A phenylalanine sits in a loop just past the end of a strand, one of several greasy side chains at a site bordered by charged residues. The site belongs to a toxin from Enterococcus, and the sequence here may be just one domain of it.

Target: MDFISKELYFEAFNLSNELIKEVAYYSLENIQQVKCFDIEKYVKEVEDVEFVEYTFQKQLRRRMLGSTSKVYNEVIITTNKELMLERKNFTKMHEVTHYYIDIPKINSNTHTFSDMILENSYFPEE

Starting binder: PRRRRRRRLSRSERQAIREFVLIALDIEANLDELSAEQFRRLFSRFFAAAARLPALGQDNEPKGVMRNLLRRIIRQTDDPEVRAEARRYLARLQ

Predicted complex (target, then binder):
Amino acid sequence: MDFISKELYFEAFNLSNELIKEVAYYSLENIQQVKCFDIEKYVKEVEDVEFVEYTFQKQLRRRMLGSTSKVYNEVIITTNKELMLERKNFTKMHEVTHYYIDIPKINSNTHTFSDMILENSYFPEE
Amino acid sequence: PRRRRRRRLSRSERQAIREFVLIALDIEANLDELSAEQFRRLFSRFFAAAARLPALGQDNEPKGVMRNLLRRIIRQTDDPEVRAEARRYLARLQ
């Protein structure tokens, strides 16, 4: 993977420059060398967010990509284990966006953001 | 005290939360495709997982999540047996 794939970089662009600097400092990397792995490690270790790869039951009409779930003060980011590596990385960064942007806005103690696509739909590049 | 730190939850408590979340996601992913047998298995596991959740707050009970999923299943399923069973489970959550 390049520095951060164009798709992952676009999603990371919605994250603050401050977050990227904190990740670089934590990982002992230059800002330009921050990779998806470094972001995941920072969020896991500093924010206490759990990352889980899970094989969902086989679906006929839909395919689960990933999810960000809040249960009380615990946050779990789940990614479909069966996705190709690049799609997994993209999905993880997308779910990190839910953690930083959407979860703070939730006033309930339990909430889930789930990202699914229809079977047979073309995978858009968004 | 720290709310997001794991110092207060045991490994067992964290596992229970993970299981609850993963089962809920499996149900949500298959809302309109569950057979009656799949529905029974998933919800049996779901109730068992909910019973194991740590007591982190009274007004944060998992029943709301379960009711929401059951209502969505009732609306979306094409299977009368699943619809009837979902209605029975929903009544039990009162």

This 94-residue minibinder lays its first helix across the target's strands. All structures and binding outcomes here are computed, with no experiment behind them. Each step makes its changes to the current lead, initially the starting binder, and is compared with it.

## R3G+L25G

What does R3G+L25G do to affinity? Predicted affinity falls, so the current lead stays. The binder's L25, in helix 1, nestles against that phenylalanine, F56, and the target's M64, S67 and T78. Glycine only grazes F56 and M64, and the binder's A29 loses its backbone hydrogen bond to target Q59. Loop position 3 has no lasting contact either way, so the missing leucine is the likelier cause.

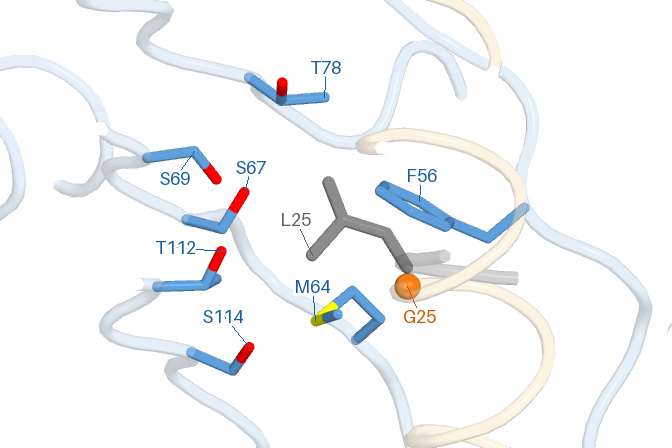
L25G near target F56, M64, S67 and T78, with the old side chain gray, the new one orange and the target blue. These views use one predicted model apiece and draw its polar contacts as dashes; the description keeps to bonds found in a majority of the models.

## L25M+N30D

How does L25M+N30D bind compared with the current lead? Far more weakly in the prediction, and it is dropped. Methionine is greasy like leucine but unbranched, while aspartate adds a charge where helix 1 skims the target's Q57 to Q59 and R62. The variant has no reliable modelled placement, so contacts cannot say which change is responsible.

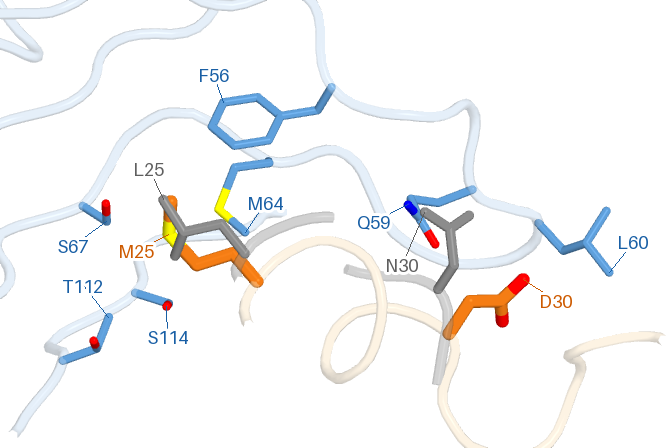
L25M+N30D beside target F56, Q59, L60 and M64.

## D32E+N60D

Is D32E+N60D a weaker or stronger partner? Neither, by prediction, so the current lead holds. The binder's loop residue D32 forms salt bridges with target R61 and R62, which the longer glutamate only brushes. Elsewhere, binder E28 gains contact with target M116. Position 60, in helix 3, stays clear of the target. Those salt bridges seem dispensable.

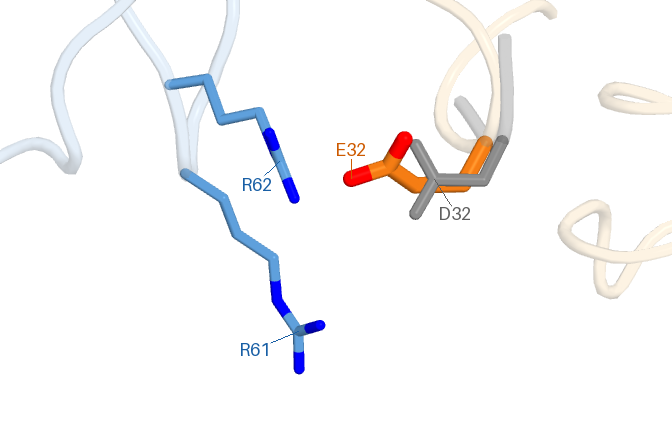
D32E with target R61 and R62.

## G57L+V65T

Would G57L+V65T boost affinity? No, computed affinity stays level, and neither change is kept. Leucine gives binder loop position 57 a new contact with the target's Y72. In helix 3, V65 rests against target T110, but the more polar threonine hardly reaches it. The gain and loss may cancel, or both may matter little.

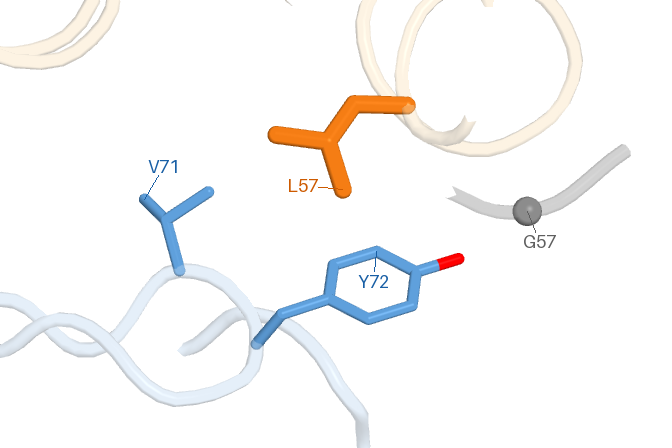
G57L near target V71 and Y72, with the old binder laid onto the new pose.

## V21I+L56M

Does binding survive V21I+L56M intact? No, it is predicted to weaken, and the pair is discarded. In helix 1, isoleucine keeps valine's contacts with target S69 and I76 and adds V71. Methionine in the binder's loop leans on target Y72 as leucine does, and binder E61 joins it. These contacts don't explain the decline.

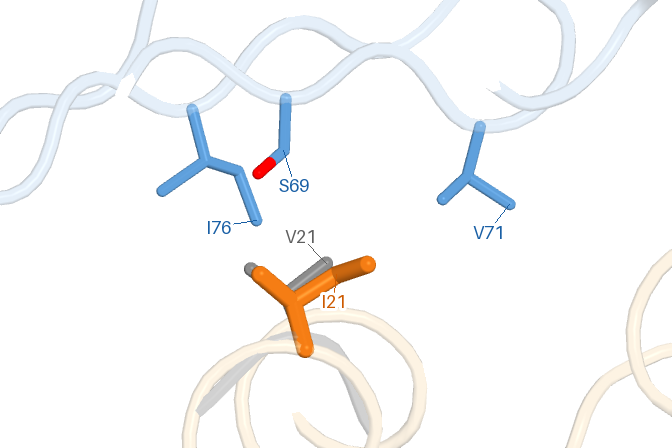
V21I among target S69, V71 and I76.

## L56N+V65S

How does L56N+V65S affect affinity? There is no discernible predicted effect, and the current lead stands. Asparagine at binder position 56 still lies against the target's Y72, suggesting this loop contact needn't be greasy. In helix 3, serine trades valine's packing on target T110 for a hydrogen bond. Binder A29 also picks up contact with target Q59.

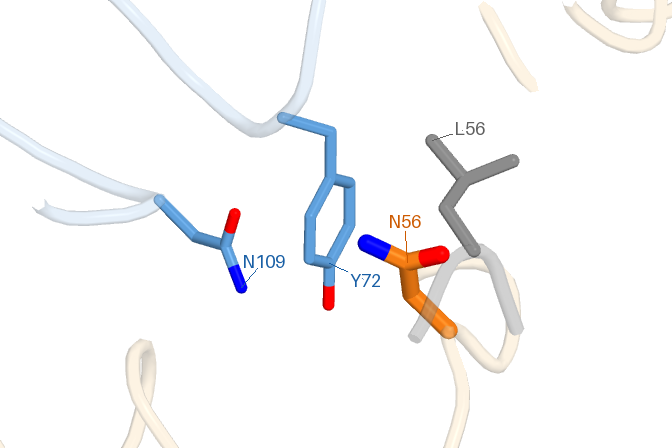
L56N beside target Y72 and N109.

## I17M+E33Q

How does I17M+E33Q compare with the current lead? It is modelled to bind more weakly and is set aside. In helix 1, methionine keeps isoleucine's contacts with target V71 and E74 and adds I76. The binder's loop residue E33 touches target L60 and R61 and hydrogen bonds to the backbone of both, whereas glutamine holds only L60. Losing a negative charge beside arginine may hurt, though methionine could share the blame.

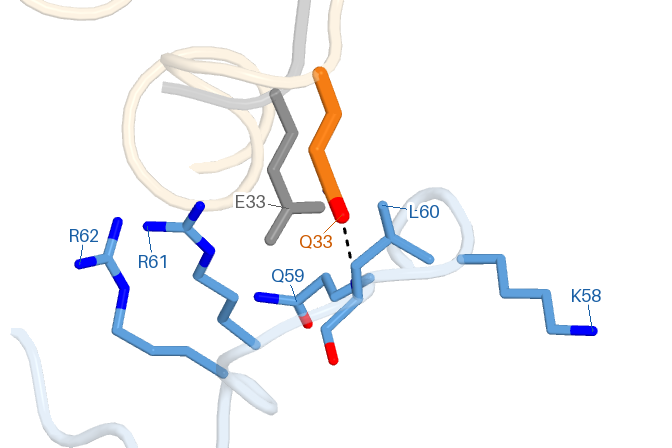
E33Q along the target loop from K58 to R62.

## R5L+L25K

Does R5L+L25K make a weaker or stronger partner? Weaker, the prediction says, so it goes no further. Binder loop position 5 loses only a glancing touch on target E74. Lysine at 25 leaves the target's F56, M64 and T78, keeps S67 and hydrogen bonds to the backbone of L118, and the binder shifts position. A charged tip probably fits poorly in leucine's largely greasy niche.

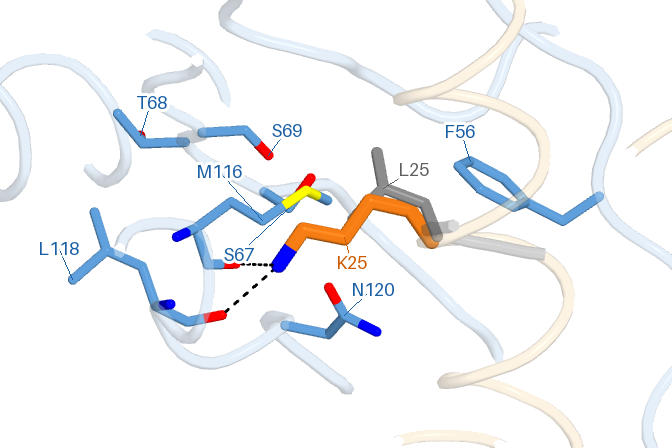
L25K with target F56, S67 and L118.

## A29D+N60Y

True or false: does A29D+N60Y raise affinity? False, predicted affinity drops sharply, and the current lead remains. The binder's A29, in helix 1, tucks against target M64, while N60 in helix 3 has no lasting contact. Aspartate may be too large and charged for that spot, but the variant yields no trustworthy arrangement, and the bulky tyrosine cannot be ruled out.

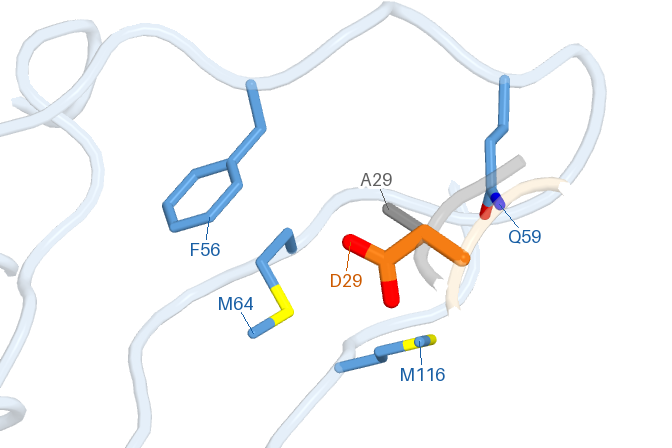
A29D near target F56, Q59 and M64.

## L9F+A24Q

Does binding come through L9F+A24Q intact? Yes, and it is predicted to improve, making this the current lead. The binder's loop residue L9 touches target E74, and the broader phenylalanine reaches Y72 too. In helix 1, glutamine hydrogen bonds to target T112, which alanine's side chain cannot do. Binder P54 also gains a backbone hydrogen bond to target Y72, and binder E61 meets target S108. Either change, or both, could be helping.

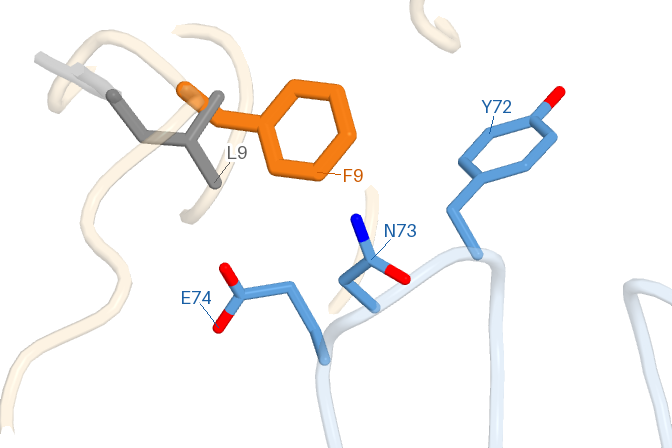
L9F beside target Y72, N73 and E74.

## L25N+P54W

What is the effect of L25N+P54W? Predicted affinity plunges, and both changes are left behind. Asparagine at 25 keeps target F56 and hydrogen bonds to S67, but gives up M64 and T78. Tryptophan at binder loop position 54 loses proline's hold on target Y72.

Binder V21 gains target V71, but the binder's R18, E28 and D32 lose interactions with target E50, S114 and R61, respectively. The disruption is widespread, and either change could drive it.

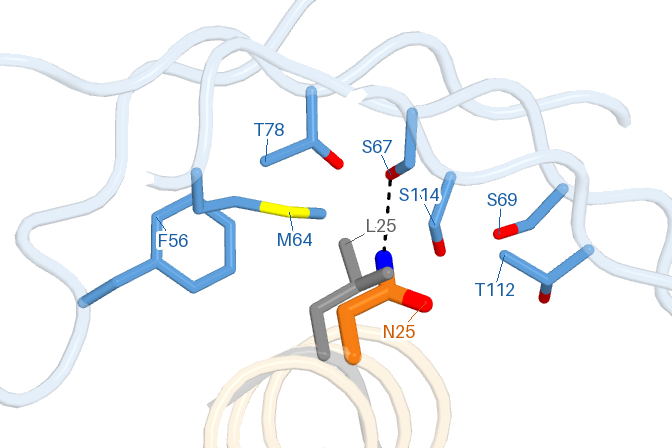
L25N among target F56, M64, S67 and T78.

## F20W+Q38E

How does F20W+Q38E bind relative to the current lead? More tightly, by prediction, and it takes over as the current lead. In helix 1, F20 has no lasting target contact, but the larger tryptophan reaches V71 and T110. In helix 2, Q38 merely brushes target Q57, while glutamate forms a salt bridge with K58. Binder P62 also settles against target Y72. Added packing and paired charges are both plausible contributors.

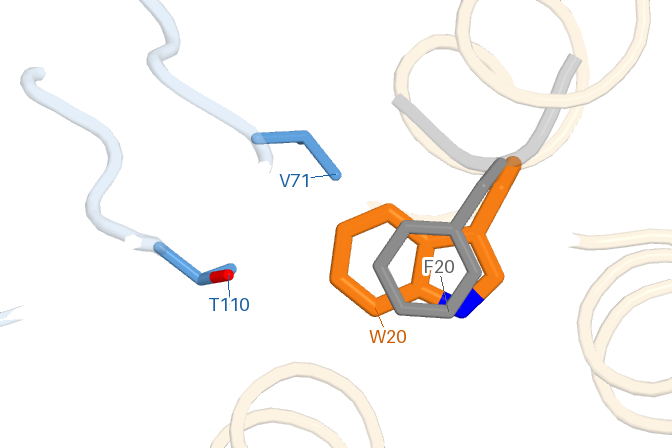
F20W with target V71 and T110.

## E61D+P62M

Is E61D+P62M a stronger partner or a weaker one? Neither in the model, so the current lead is unchanged. In helix 3, E61 hydrogen bonds to the backbone of target N109 and T110, and the shorter aspartate keeps only the N109 bond. Methionine at 62 swaps proline's contact with target Y72 for T110. Binder P54 and D59 also let go of target Y72 and N109, respectively, at surprisingly little predicted cost.

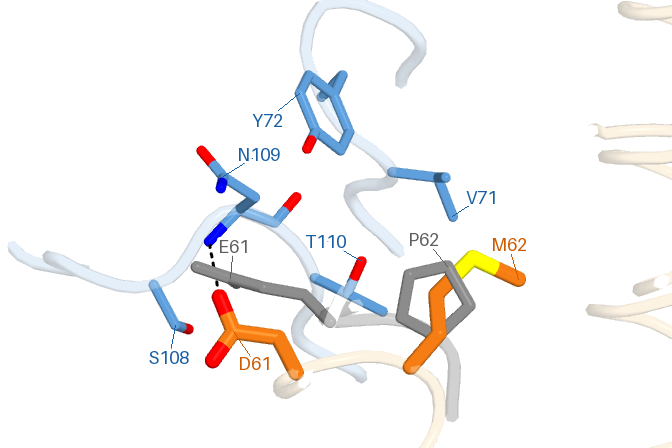
E61D+P62M near target Y72, S108, N109 and T110.

## R2P+L56G

Would R2P+L56G increase affinity? No, it is expected to stay level, and the pair is not adopted. Both positions are in binder loops. Proline grazes target E47 where arginine has no lasting contact, and glycine gives up most of leucine's contact with target Y72. Binder R5 gains a salt bridge with target D48, while binder E28 loses its bond to target S114. Position 56 again seems tolerant.

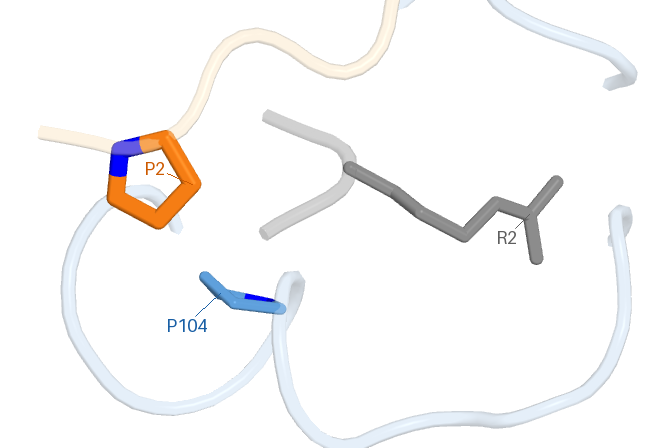
R2P near target P104, with the old binder laid onto the new pose.

## R4E+D32E

Does binding survive R4E+D32E? Yes, intact but no better in the prediction, so the current lead stays. The charge reversal at binder loop position 4 is away from the interface. At 32, aspartate's salt bridge with target R62 gives way to glutamate's with R61. With adjacent arginines on offer, either acid seems to serve.

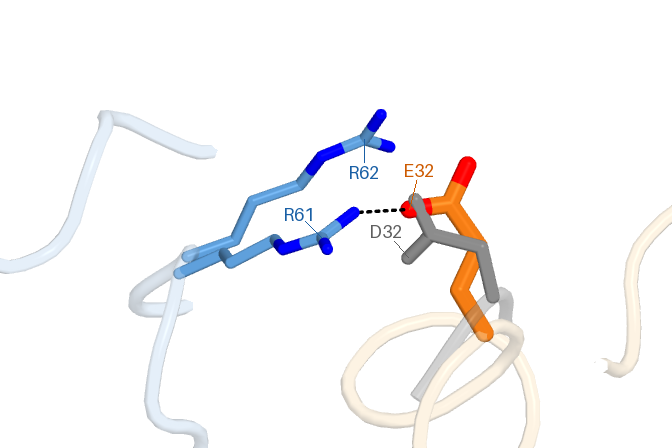
D32E beside target R61 and R62.

## A55P+E61D

What does A55P+E61D do to affinity? Computed affinity decreases, and the variant is dropped. Binder loop position 55 has no lasting contact either way. Aspartate at 61 loses glutamate's hold on the target's S108 to T110, only skimming T110, and binder P54 and D59 again release target Y72 and N109. Since E61D is tolerated alongside P62M, the shorter acid is not a sufficient explanation. Proline may constrain the loop, or M62 may compensate in the earlier pair.

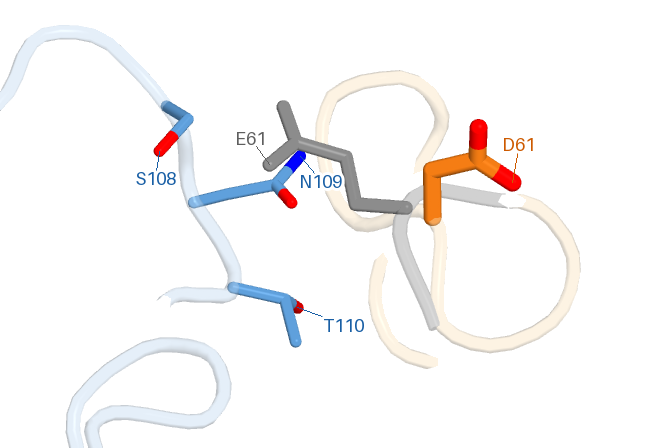
E61D with target S108, N109 and T110.

## What the target wants

The best design overall carries L9F+F20W+A24Q+Q38E. It is predicted to bind far better than the starting binder, with a confidently modelled interface.

Final binder: PRRRRRRRFSRSERQAIREWVLIQLDIEANLDELSAEEFRRLFSRFFAAAARLPALGQDNEPKGVMRNLLRRIIRQTDDPEVRAEARRYLARLQ

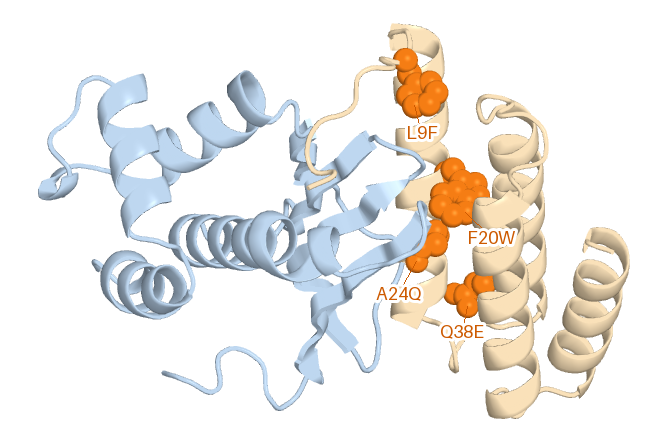
The final complex, with the target pale blue, the binder pale orange and the side chains that differ from the start as orange spheres.

The predictions favor a greasy face on helix 1, with binder I17, V21, L22, L25 and A29 covering the target's V71, I76, V52, Y54, F56 and M64. Leucine looks best at 25, since every variant replacing it fares worse, though each carries a second change.

Around that core, they favor aromatics at binder positions 9 and 20, reaching target Y72 and V71, and glutamine at 24 for target T112. Acids at binder positions 32, 33 and 38 suit the target's basic K58, R61 and R62, while binder R18 pairs with target E50. The gains come in pairs, so individual credit remains uncertain.

Binder positions 56 and 65 appear forgiving. The predictions argue against a gap or a polar side chain at 25 and, more tentatively, against aspartate at 29 or 30, losing the charge at 33, or disturbing the loop at 54 and 55.